The target is a MaoC-like domain-containing protein from Pseudomonas. Its site consists mostly of strands and adjoining loops, with a lysine- and arginine-rich patch beside a more hydrophobic surface.

Target sequence: MHRQFNETDLENWARFSADRNPVHFDTDFATANGHSGRIVHGMLAMMPLKNHLANEATECDQPREIKLHLKHAIGLNQQVSYTSAPPQRLKVSSEGKTLYSGCAKPGINPDILAVAAQARKRPILERFSAQALHEQHALLQRTIDSEVHPAVYWDAILFSIYIEDNRKTALASDVQRFLAGEGISELQPYIVYQVSHTLSLIQVQWQGLDSQDFESIHYSVTGKDLIRVNNSIFGSVVFMLYHHDQPLVAVEMGLIANLLEQQT

Starting nanobody (VHH): QLQLQESGPGLVKPSETLSLTCTVSGGSVKSEFFLWGWIRQPPGKGLEWIGHIDNDEDTDYNPSLENRVTISVDTSKNQFSLKLSSVTAADTAVYYCARDIPQIPGTEHRGQGTLVTVSS

This is the structural model for those sequences.
Amino acid sequence: MHRQFNETDLENWARFSADRNPVHFDTDFATANGHSGRIVHGMLAMMPLKNHLANEATECDQPREIKLHLKHAIGLNQQVSYTSAPPQRLKVSSEGKTLYSGCAKPGINPDILAVAAQARKRPILERFSAQALHEQHALLQRTIDSEVHPAVYWDAILFSIYIEDNRKTALASDVQRFLAGEGISELQPYIVYQVSHTLSLIQVQWQGLDSQDFESIHYSVTGKDLIRVNNSIFGSVVFMLYHHDQPLVAVEMGLIANLLEQQT
Amino acid sequence: QLQLQESGPGLVKPSETLSLTCTVSGGSVKSEFFLWGWIRQPPGKGLEWIGHIDNDEDTDYNPSLENRVTISVDTSKNQFSLKLSSVTAADTAVYYCARDIPQIPGTEHRGQGTLVTVSS
């Protein structure tokens, strides 16, 4: 399958997610940060892989872990190819170069369950009304050509919670505290890149959104320890979604905060 | 603080396998945040990317070399390695190991390099 992502695709994803990182929308900003132009949101470009693998998990009635590595940025309007290599590998490539790679494995890594279990569960209805959840589903469904798998929808919802919390999140606050401990100004600008994504499909048979009891949906979020290497700060965020206190999906995002030249 | 040290034979006979090891200090090959790679520069030519490996041992190779290249990792020794089979004089080059940060251009950290000569 071949694909490219244009400005309309990026705007539609930004409307869903609120992800308006200027690297996606401001050509001068992107080139100042070493890119040849604006780049595609990682979450948007991963979505065909996630949806394909989630549908396979449902068809086989098999829980699985989908791990994705974002090795190189995808440029706006860059032609990419989605390829599969049985038994377990998917790639996003351009002109013989791998940009993203994916792998799906049967079963669920118990470490992700243990990490998520330590975090407080919160009602999804604290973040979205039932009406808003339906509106977001319709918007996401217009963003991709195929029927959106329920797990991919909730993965995208959890990402949008991360984006909203990023201005006030534990990760953003933790980056600033970490910088202060290193003797770096709290005014230090940085860009956050997503470099990995793990989607754990714990339950693979779901009712459609129209019959979903949102009052029984809860989520948790926790961050992992930060590590600095040169001009970058690395960390991750783990989400878990629950229905009637039973895990449905887990999402782990690997993130890099790249420090920028300080502006006066 | 990150140090990458190439090691291996500086002379390899034609048709044999070139084998190099990169020892990593000040970082970990287990890290999910990095790509570990090999680059070479033949005499009088530009740099040529050979390939890389991630913490899940997923490899990507230069298509022109992929039939002859194996990159592997030894997490117990904090090392990664290159094997290039069926070498010829065209494989004479300075070989560098490198660490890259995904997605961020210009973040390559290379070792000092080691000359490998393919000669009878």
């Amino acid at each position: 399958m071949h694909r490219q992502f244009n400005e309309t695709d990026l705007e539609n994803w930004a409307r869903f997610s609120a992800d308006r990182n200027p690297v996606h929308f401001d050509t001068d900003f992107a080139t100042a940060n070493g890119h040849s132009g604006r780049i595609v949101h990682g979450m948007l470009a991963m979505m065909p892989l996630k949806n394909h693998l989630a549908n396979e998990a449902t068809e086989c009635d098999q829980p699985r872990e989908i791990k994705l590595h974002l090795k190189h940025a995808i440029g706006l309007n860059q032609q990419v190819s989605y390829t599969s290599a049985p038994p377990q590998r998917l790639k996003v490539s351009s002109e013989g170069k791998t940009l993203y790679s994916g792998c799906a494995k049967p079963g669920i890594n118990p470490d992700i369950l243990a990490v998520a279990a330590q975090a407080r569960k919160r009602p999804i209805l604290e973040r979205f009304s039932a009406q808003a959840l339906h509106e977001q589903h319709a918007l996401l469904q217009r963003t991709i050509d195929s029927e959106v798998h329920p797990a991919v929808y909730w993965d995208a919802i959890l990402f949008s919670i991360y984006i909203e919390d990023n201005r006030k999140t534990a990760l953003a606050s933790d980056v600033q505290r970490f910088l202060a401990g290193e003797g770096i100004s709290e005014l230090q600008p940085y860009i956050v890149y997503q470099v990995s994504h793990t989607l754990s499909l714990i339950q693979v048979q779901w009712q459609g959104l129209d019959s979903q009891d949102f009052e029984s949906i809860h989520y948790s979020v926790t961050g992992k320890d930060l590590i600095r290497v040169n001009n970058s700060i690395f960390g991750s965020v783990v989400f878990m979604l629950y229905h009637h206190d039973q895990p449905l999906v887990a999402v782990e995002m690997g993130l890099i905060a790249n420090l920028l030249e300080q502006q006066t | 603080q990150l140090q990458l040290q190439e090691s291996g034979p500086g002379l390899v006979k034609p048709s044999e396998t070139l084998s190099l090891t990169c020892t990593v200090s000040g970082g970990s090959v287990k890290s999910e945040f990095f790509l570990w790679g090999w680059i070479r520069q033949p005499p009088g030519k530009g740099l040529e990317w050979i390939g890389h490996i991630d913490n899940d041992e997923d490899t990507d190779y230069n298509p022109s070399l992929e039939n002859r290249v194996t990159i592997s990792v030894d997490t117990s020794k904090n090392q990664f390695s290159l094997k290039l089979s069926s070498v010829t004089a065209a494989d004479t080059a300075v070989y560098y190991c490198a660490r890259d940060i995904p997605q961020i251009p210009g973040t390559e950290h290379r070792g000092q390099g080691t000359l490998v000569t393919v000669s009878s």

All structures and binding effects here are computed, not measured. Each mutant is made from, and compared with, the best design so far.

## Mutant 1: T59Q

The binder's T59, in CDR2, only grazes target K91. T59Q is likely neutral for binding. The glutamine just brushes target R89, apparently too peripheral to matter, so T59 stays.

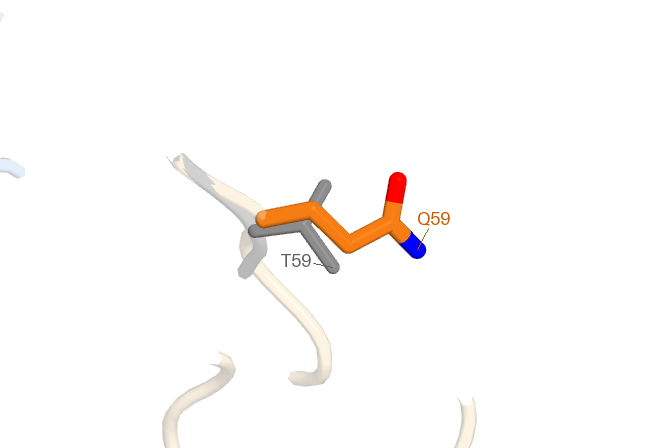
T59Q, with the old side chain gray and the new one orange; target residues, blue in other close-ups, are too distant to draw. These views use one predicted model apiece and draw its polar contacts as dashes; the text goes by what most predictions agree on, which may be fewer bonds.

## Mutant 2: D56Q/Q103K

In CDR2, D56 salt-bridges target K67 and hydrogen-bonds to H69. In CDR3, Q103 lies against target L70 and H72 and bonds to the K71 and Q194 backbones. After D56Q/Q103K, the binder is predicted to hold on more loosely. K103 keeps both bonds, while Q56 merely rests on target H69. Losing the aspartate's interactions may be the cost, but neither replacement is isolated, and neither is kept.

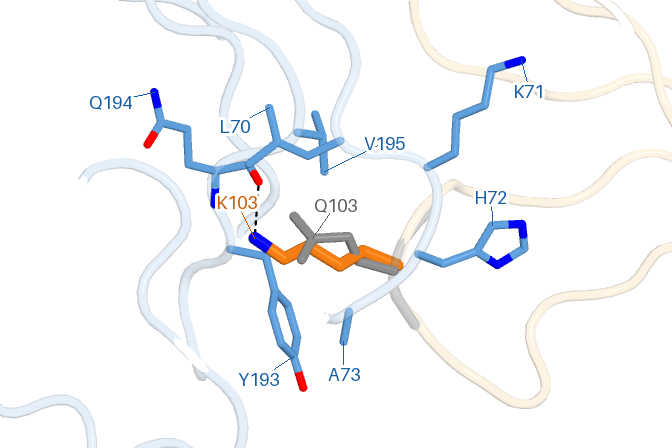
Q103K among target L70, K71, A73, Y193 and Q194.

## Mutant 3: D58Y

CDR2's D58 salt-bridges target K71 and R89 and hydrogen-bonds to S101. With D58Y present, the hold is expected to tighten. The ring lies against target H69, R89, G102 and C103, while binder T59 and D60 pick up polar contacts with R89. Broader packing and these neighbors plausibly outweigh the lost bridges. Y58 is carried forward.

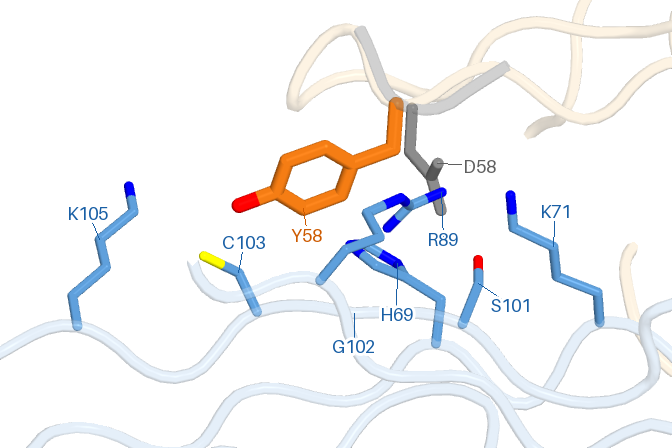
D58Y beside target H69, K71, R89, G102 and C103.

## Mutant 4: D54E

D54, also in CDR2, touches target H69 and salt-bridges K71. Predicted binding goes down with D54E. Glutamate keeps that bridge and adds hydrogen bonds to target H69 and S101, but binder D56 loses its bridge to target K67. The extra length may disturb neighboring contacts, and D54 stays.

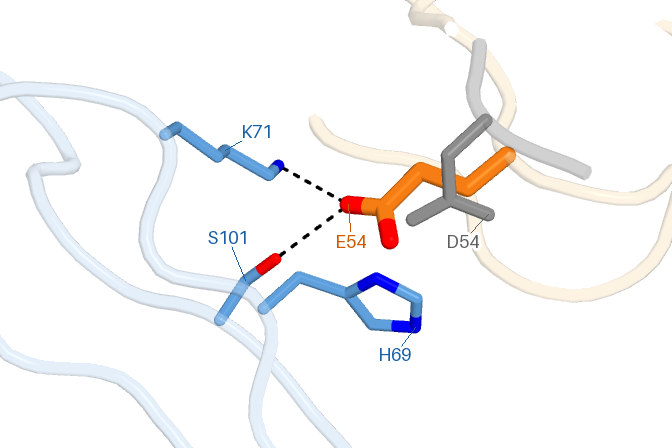
D54E with target H69, K71 and S101.

## Mutant 5: L35W

CDR1's L35 rests against target K71. With L35W, the modelled grip is far worse. Tryptophan reaches target H69 too, but binder D54 and D60 lose their bridges to target K71 and R89, respectively. The bulky ring probably crowds this charged cluster, so leucine remains.

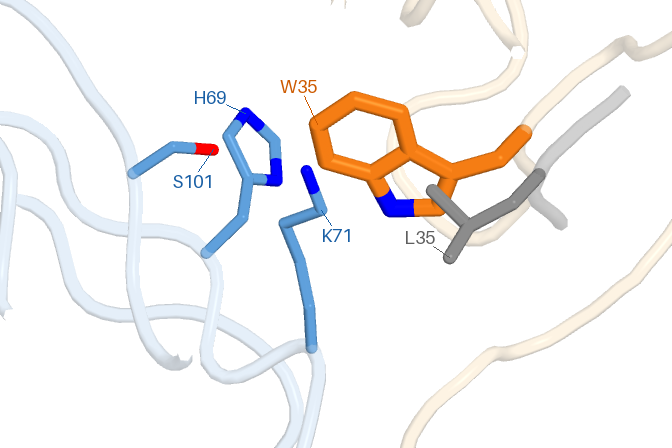
L35W near target H69, K71 and S101.

## Mutant 6: P102K

CDR3's P102 sits against target K71 and V195. P102K is likely beneficial for binding. Lysine keeps both contacts and hydrogen-bonds to target H69, while binder F33 gains packing against target G254 and I256. Its long carbon chain seems to stand in for proline while adding a polar tip. K102 is carried forward.

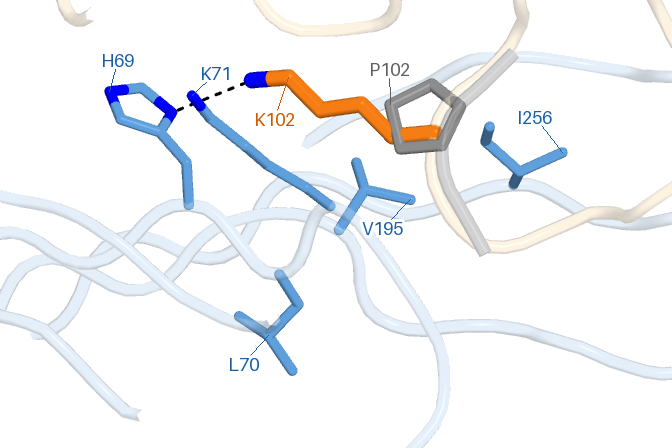
P102K with target H69, K71, V195 and I256.

## Mutant 7: D54H

Binder D54 now both leans on and salt-bridges target K71. After D54H, the computed hold is looser. Histidine touches target H69 instead, and binder D56 again loses its bridge to target K67. Since glutamate also fares worse, size looks like a better explanation than charge alone. D54 stays.

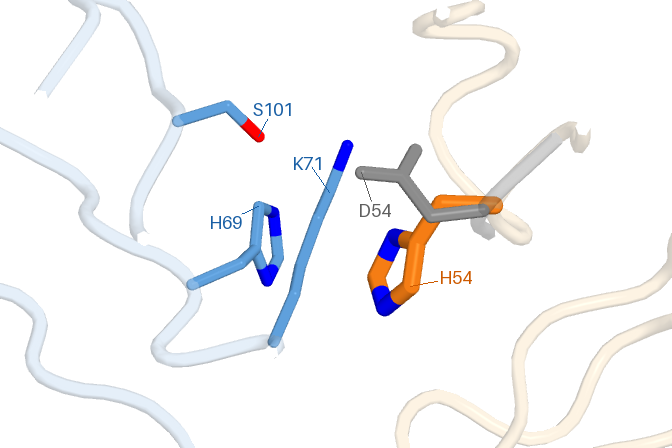
D54H beside target H69, K71 and S101.

## Mutant 8: Y58R/I104L

Binder Y58 covers target R89, G102 and C103, and CDR3's I104 meets target Y193, I256 and N258. With both replacements present, the hold is predicted to loosen greatly. R58 makes only glancing contacts, and L104 retains just target Y193. Repulsion from the basic patch and poorer hydrophobic fit could both contribute. The pair is dropped.

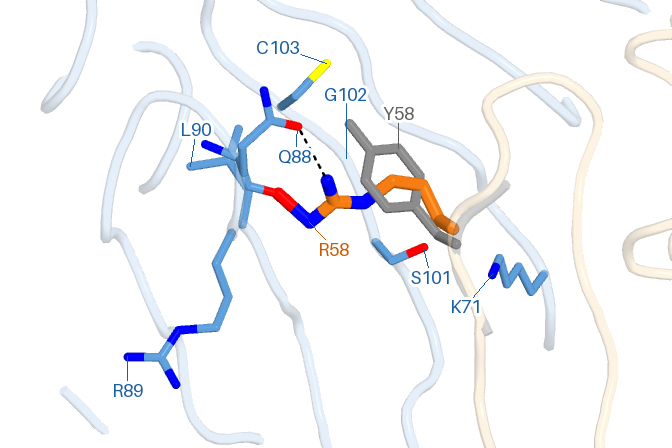
Y58R near target K71, R89, S101 and G102.

## Mutant 9: N55R

CDR2's N55 skims target K67 and H69. Predicted binding stays put with N55R. Arginine settles against target H69 but brings positive charge near K67, effects that may cancel. N55 stays.

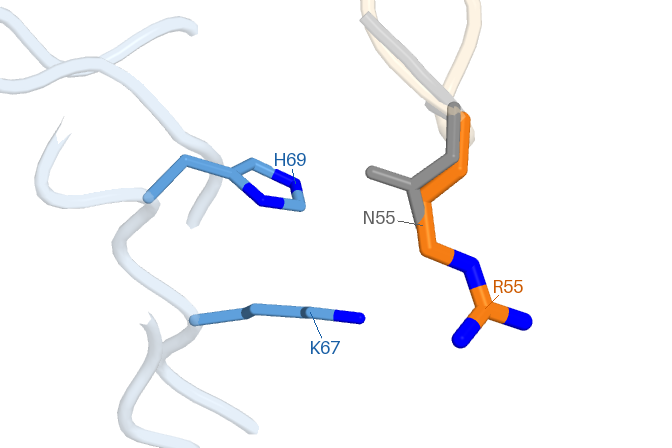
N55R with target K67 and H69.

## Mutant 10: H52Y/D56V

CDR2's H52 hardly reaches target K71 and H72, while binder D56 bonds to target K67 and H69. With H52Y/D56V, the binder is expected to grip worse. Tyrosine contacts target K71 and hydrogen-bonds to H72 and the T98 backbone, but valine offers only packing against target H69. Losing D56's polar contacts is again a plausible but unisolated cause. Neither replacement is kept.

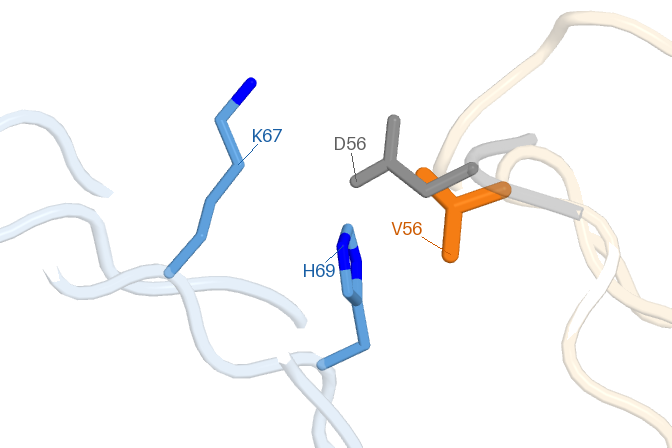
D56V beside target K67 and H69.

## Mutant 11: E32I/Y58D

CDR1's E32 hydrogen-bonds to target S196 but sits near the like-charged E252. Binder Y58 lies on target R89, G102 and C103. E32I/Y58D is likely beneficial for binding, and both are carried forward.

I32 lightly touches target V195, S196, S236 and G254. D58 regains its bridges to target K71 and R89, while binder D54 loses its own to K71. Tyrosine outranked aspartate earlier, which hints that relieving repulsion at position 32 matters, but E32I is not tested alone.

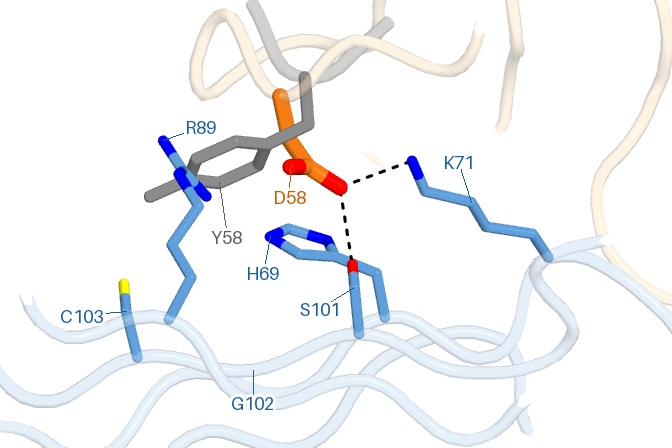
Y58D among target K71, R89, S101, G102 and C103.

## Mutant 12: D54G

Binder D54 now only brushes target H69 and K71. After D54G, the modelled hold is about as tight. Glycine makes no lasting contact, and binder H52 engages target K71 as several other polar contacts lapse. In this background, the side chain seems dispensable, though D54 is retained.

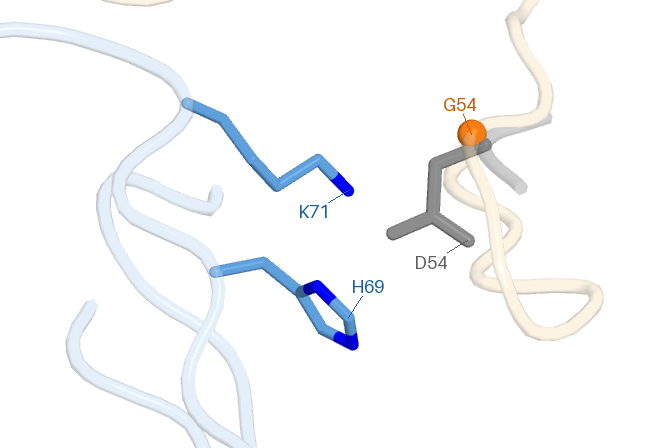
D54G near target H69 and K71.

## Mutant 13: D58E/Q103M

Binder D58 bridges target K71 and R89. Binder Q103 touches target L70 and V195 and bonds to the K71, A73 and Q194 backbones. With D58E/Q103M present, the predicted hold is steady. E58 loses both bridges, while M103 keeps the main-chain bond to target K71 and spreads onto H72, A73 and Y193. Added packing may offset lost polar contacts. The pair is not adopted.

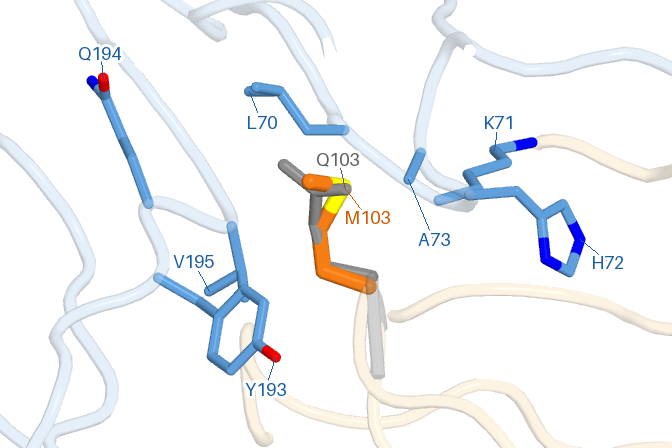
Q103M among target L70, K71, H72, A73, Y193 and V195.

## Mutant 14: D58L

Besides its two bridges, binder D58 hydrogen-bonds to target S101. Computed binding stays put with D58L. Leucine lies against target R89, G102 and C103, much as tyrosine does, suggesting that packing can substitute for charge pairing here. D58 stays.

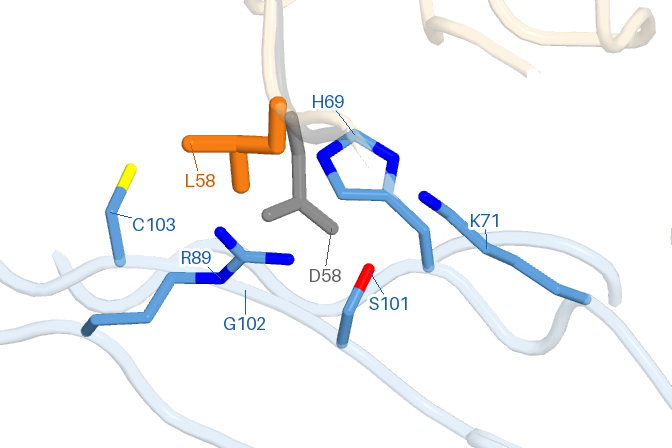
D58L with target R89, S101, G102 and C103.

## Mutant 15: F33M/Q103H

CDR1's F33 spans target V195, F234, G235, G254 and I256, while binder Q103 bonds to the target backbone. With F33M/Q103H, the predicted grip is worse. Methionine contacts target V229, F234 and I256, leaving both glycines. Histidine keeps the bond to target K71 but loses those to A73 and Q194. Either loss could matter, and both replacements are dropped.

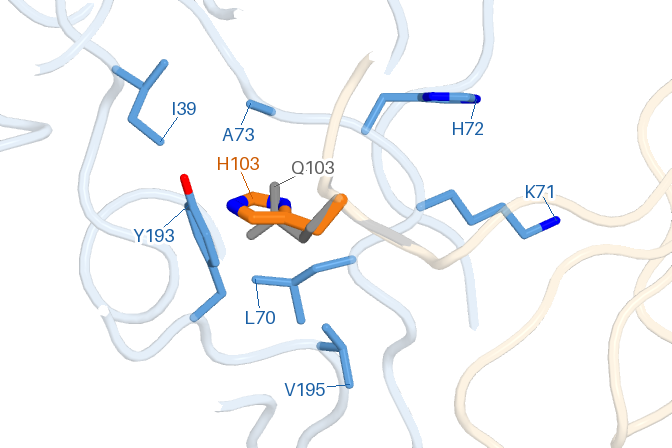
Q103H beside target L70, K71, A73 and Y193.

## Mutant 16: E57Y

CDR2's E57 has no persistent target contact. E57Y is likely neutral for binding. Tyrosine finds no partner either, so the position probably lies outside the working interface. E57 stays.

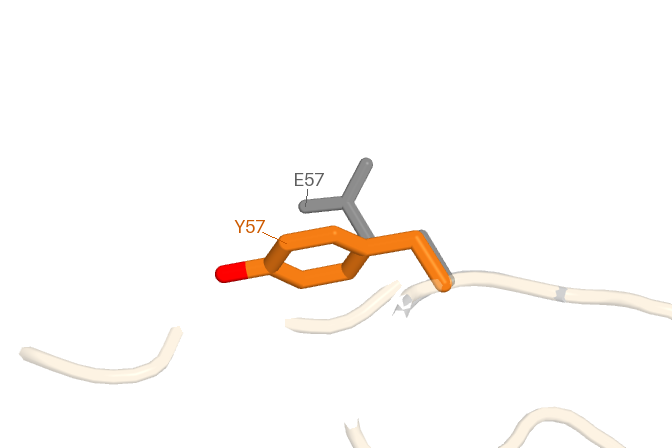
E57Y, with no target residue close enough to draw.

## Mutant 17: F33M/L35I

Binder F33 covers the surface around target F234, and binder L35 touches target K71. After F33M/L35I, the binder is expected to hold on more loosely. Isoleucine still meets target K71, but methionine again leaves target V195, G235 and G254, and binder D60 loses two salt bridges. A flat ring may suit this glycine-lined surface better, though F33M is never tested alone. Neither is kept.

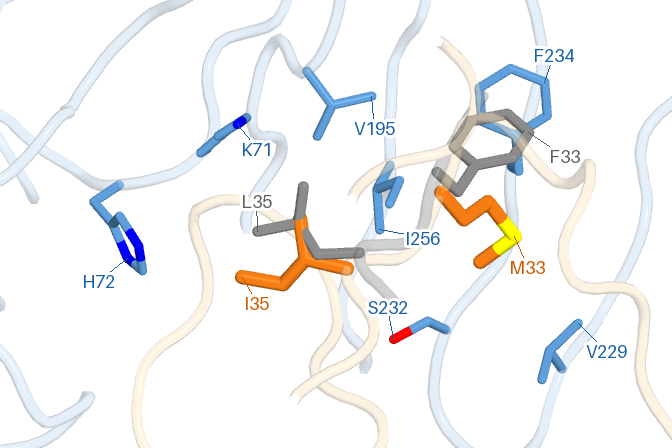
F33M/L35I with target K71, V195, V229, F234 and I256.

## The best design and what the target wants

The best design overall is mutant 11, which differs from the start by E32I/P102K. It is predicted to bind far better than the start, with a confidently modelled interface.

Final sequence: QLQLQESGPGLVKPSETLSLTCTVSGGSVKSIFFLWGWIRQPPGKGLEWIGHIDNDEDTDYNPSLENRVTISVDTSKNQFSLKLSSVTAADTAVYYCARDIKQIPGTEHRGQGTLVTVSS

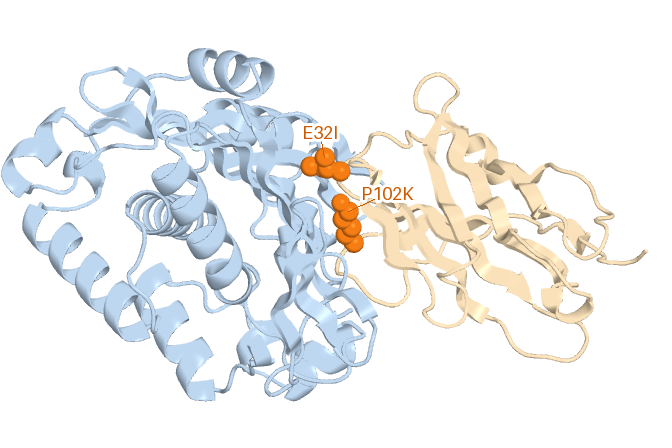
The final complex, with the target pale blue, the binder pale orange and the side chains that differ from the start as orange spheres.

On the hydrophobic side, the predictions favor binder F33 over the surface around target F234, an uncharged residue at binder position 32, and binder I104 against target Y193 and I256, although the evidence for each comes from paired replacements. In CDR3 they also favor K102, which combines packing with a hydrogen bond to target H69, and glutamine or perhaps methionine at 103, pairing its backbone with target K71.

Facing target K67, K71, R89 and K91, they favor an acidic CDR2 built on D56, D58 and D60. Position 58 can also work through packing, with leucine matching aspartate and tyrosine beating it in an earlier background. The predictions argue against enlarging binder residue 54 or putting tryptophan at 35 and, less directly, against removing D56 or placing arginine at 58.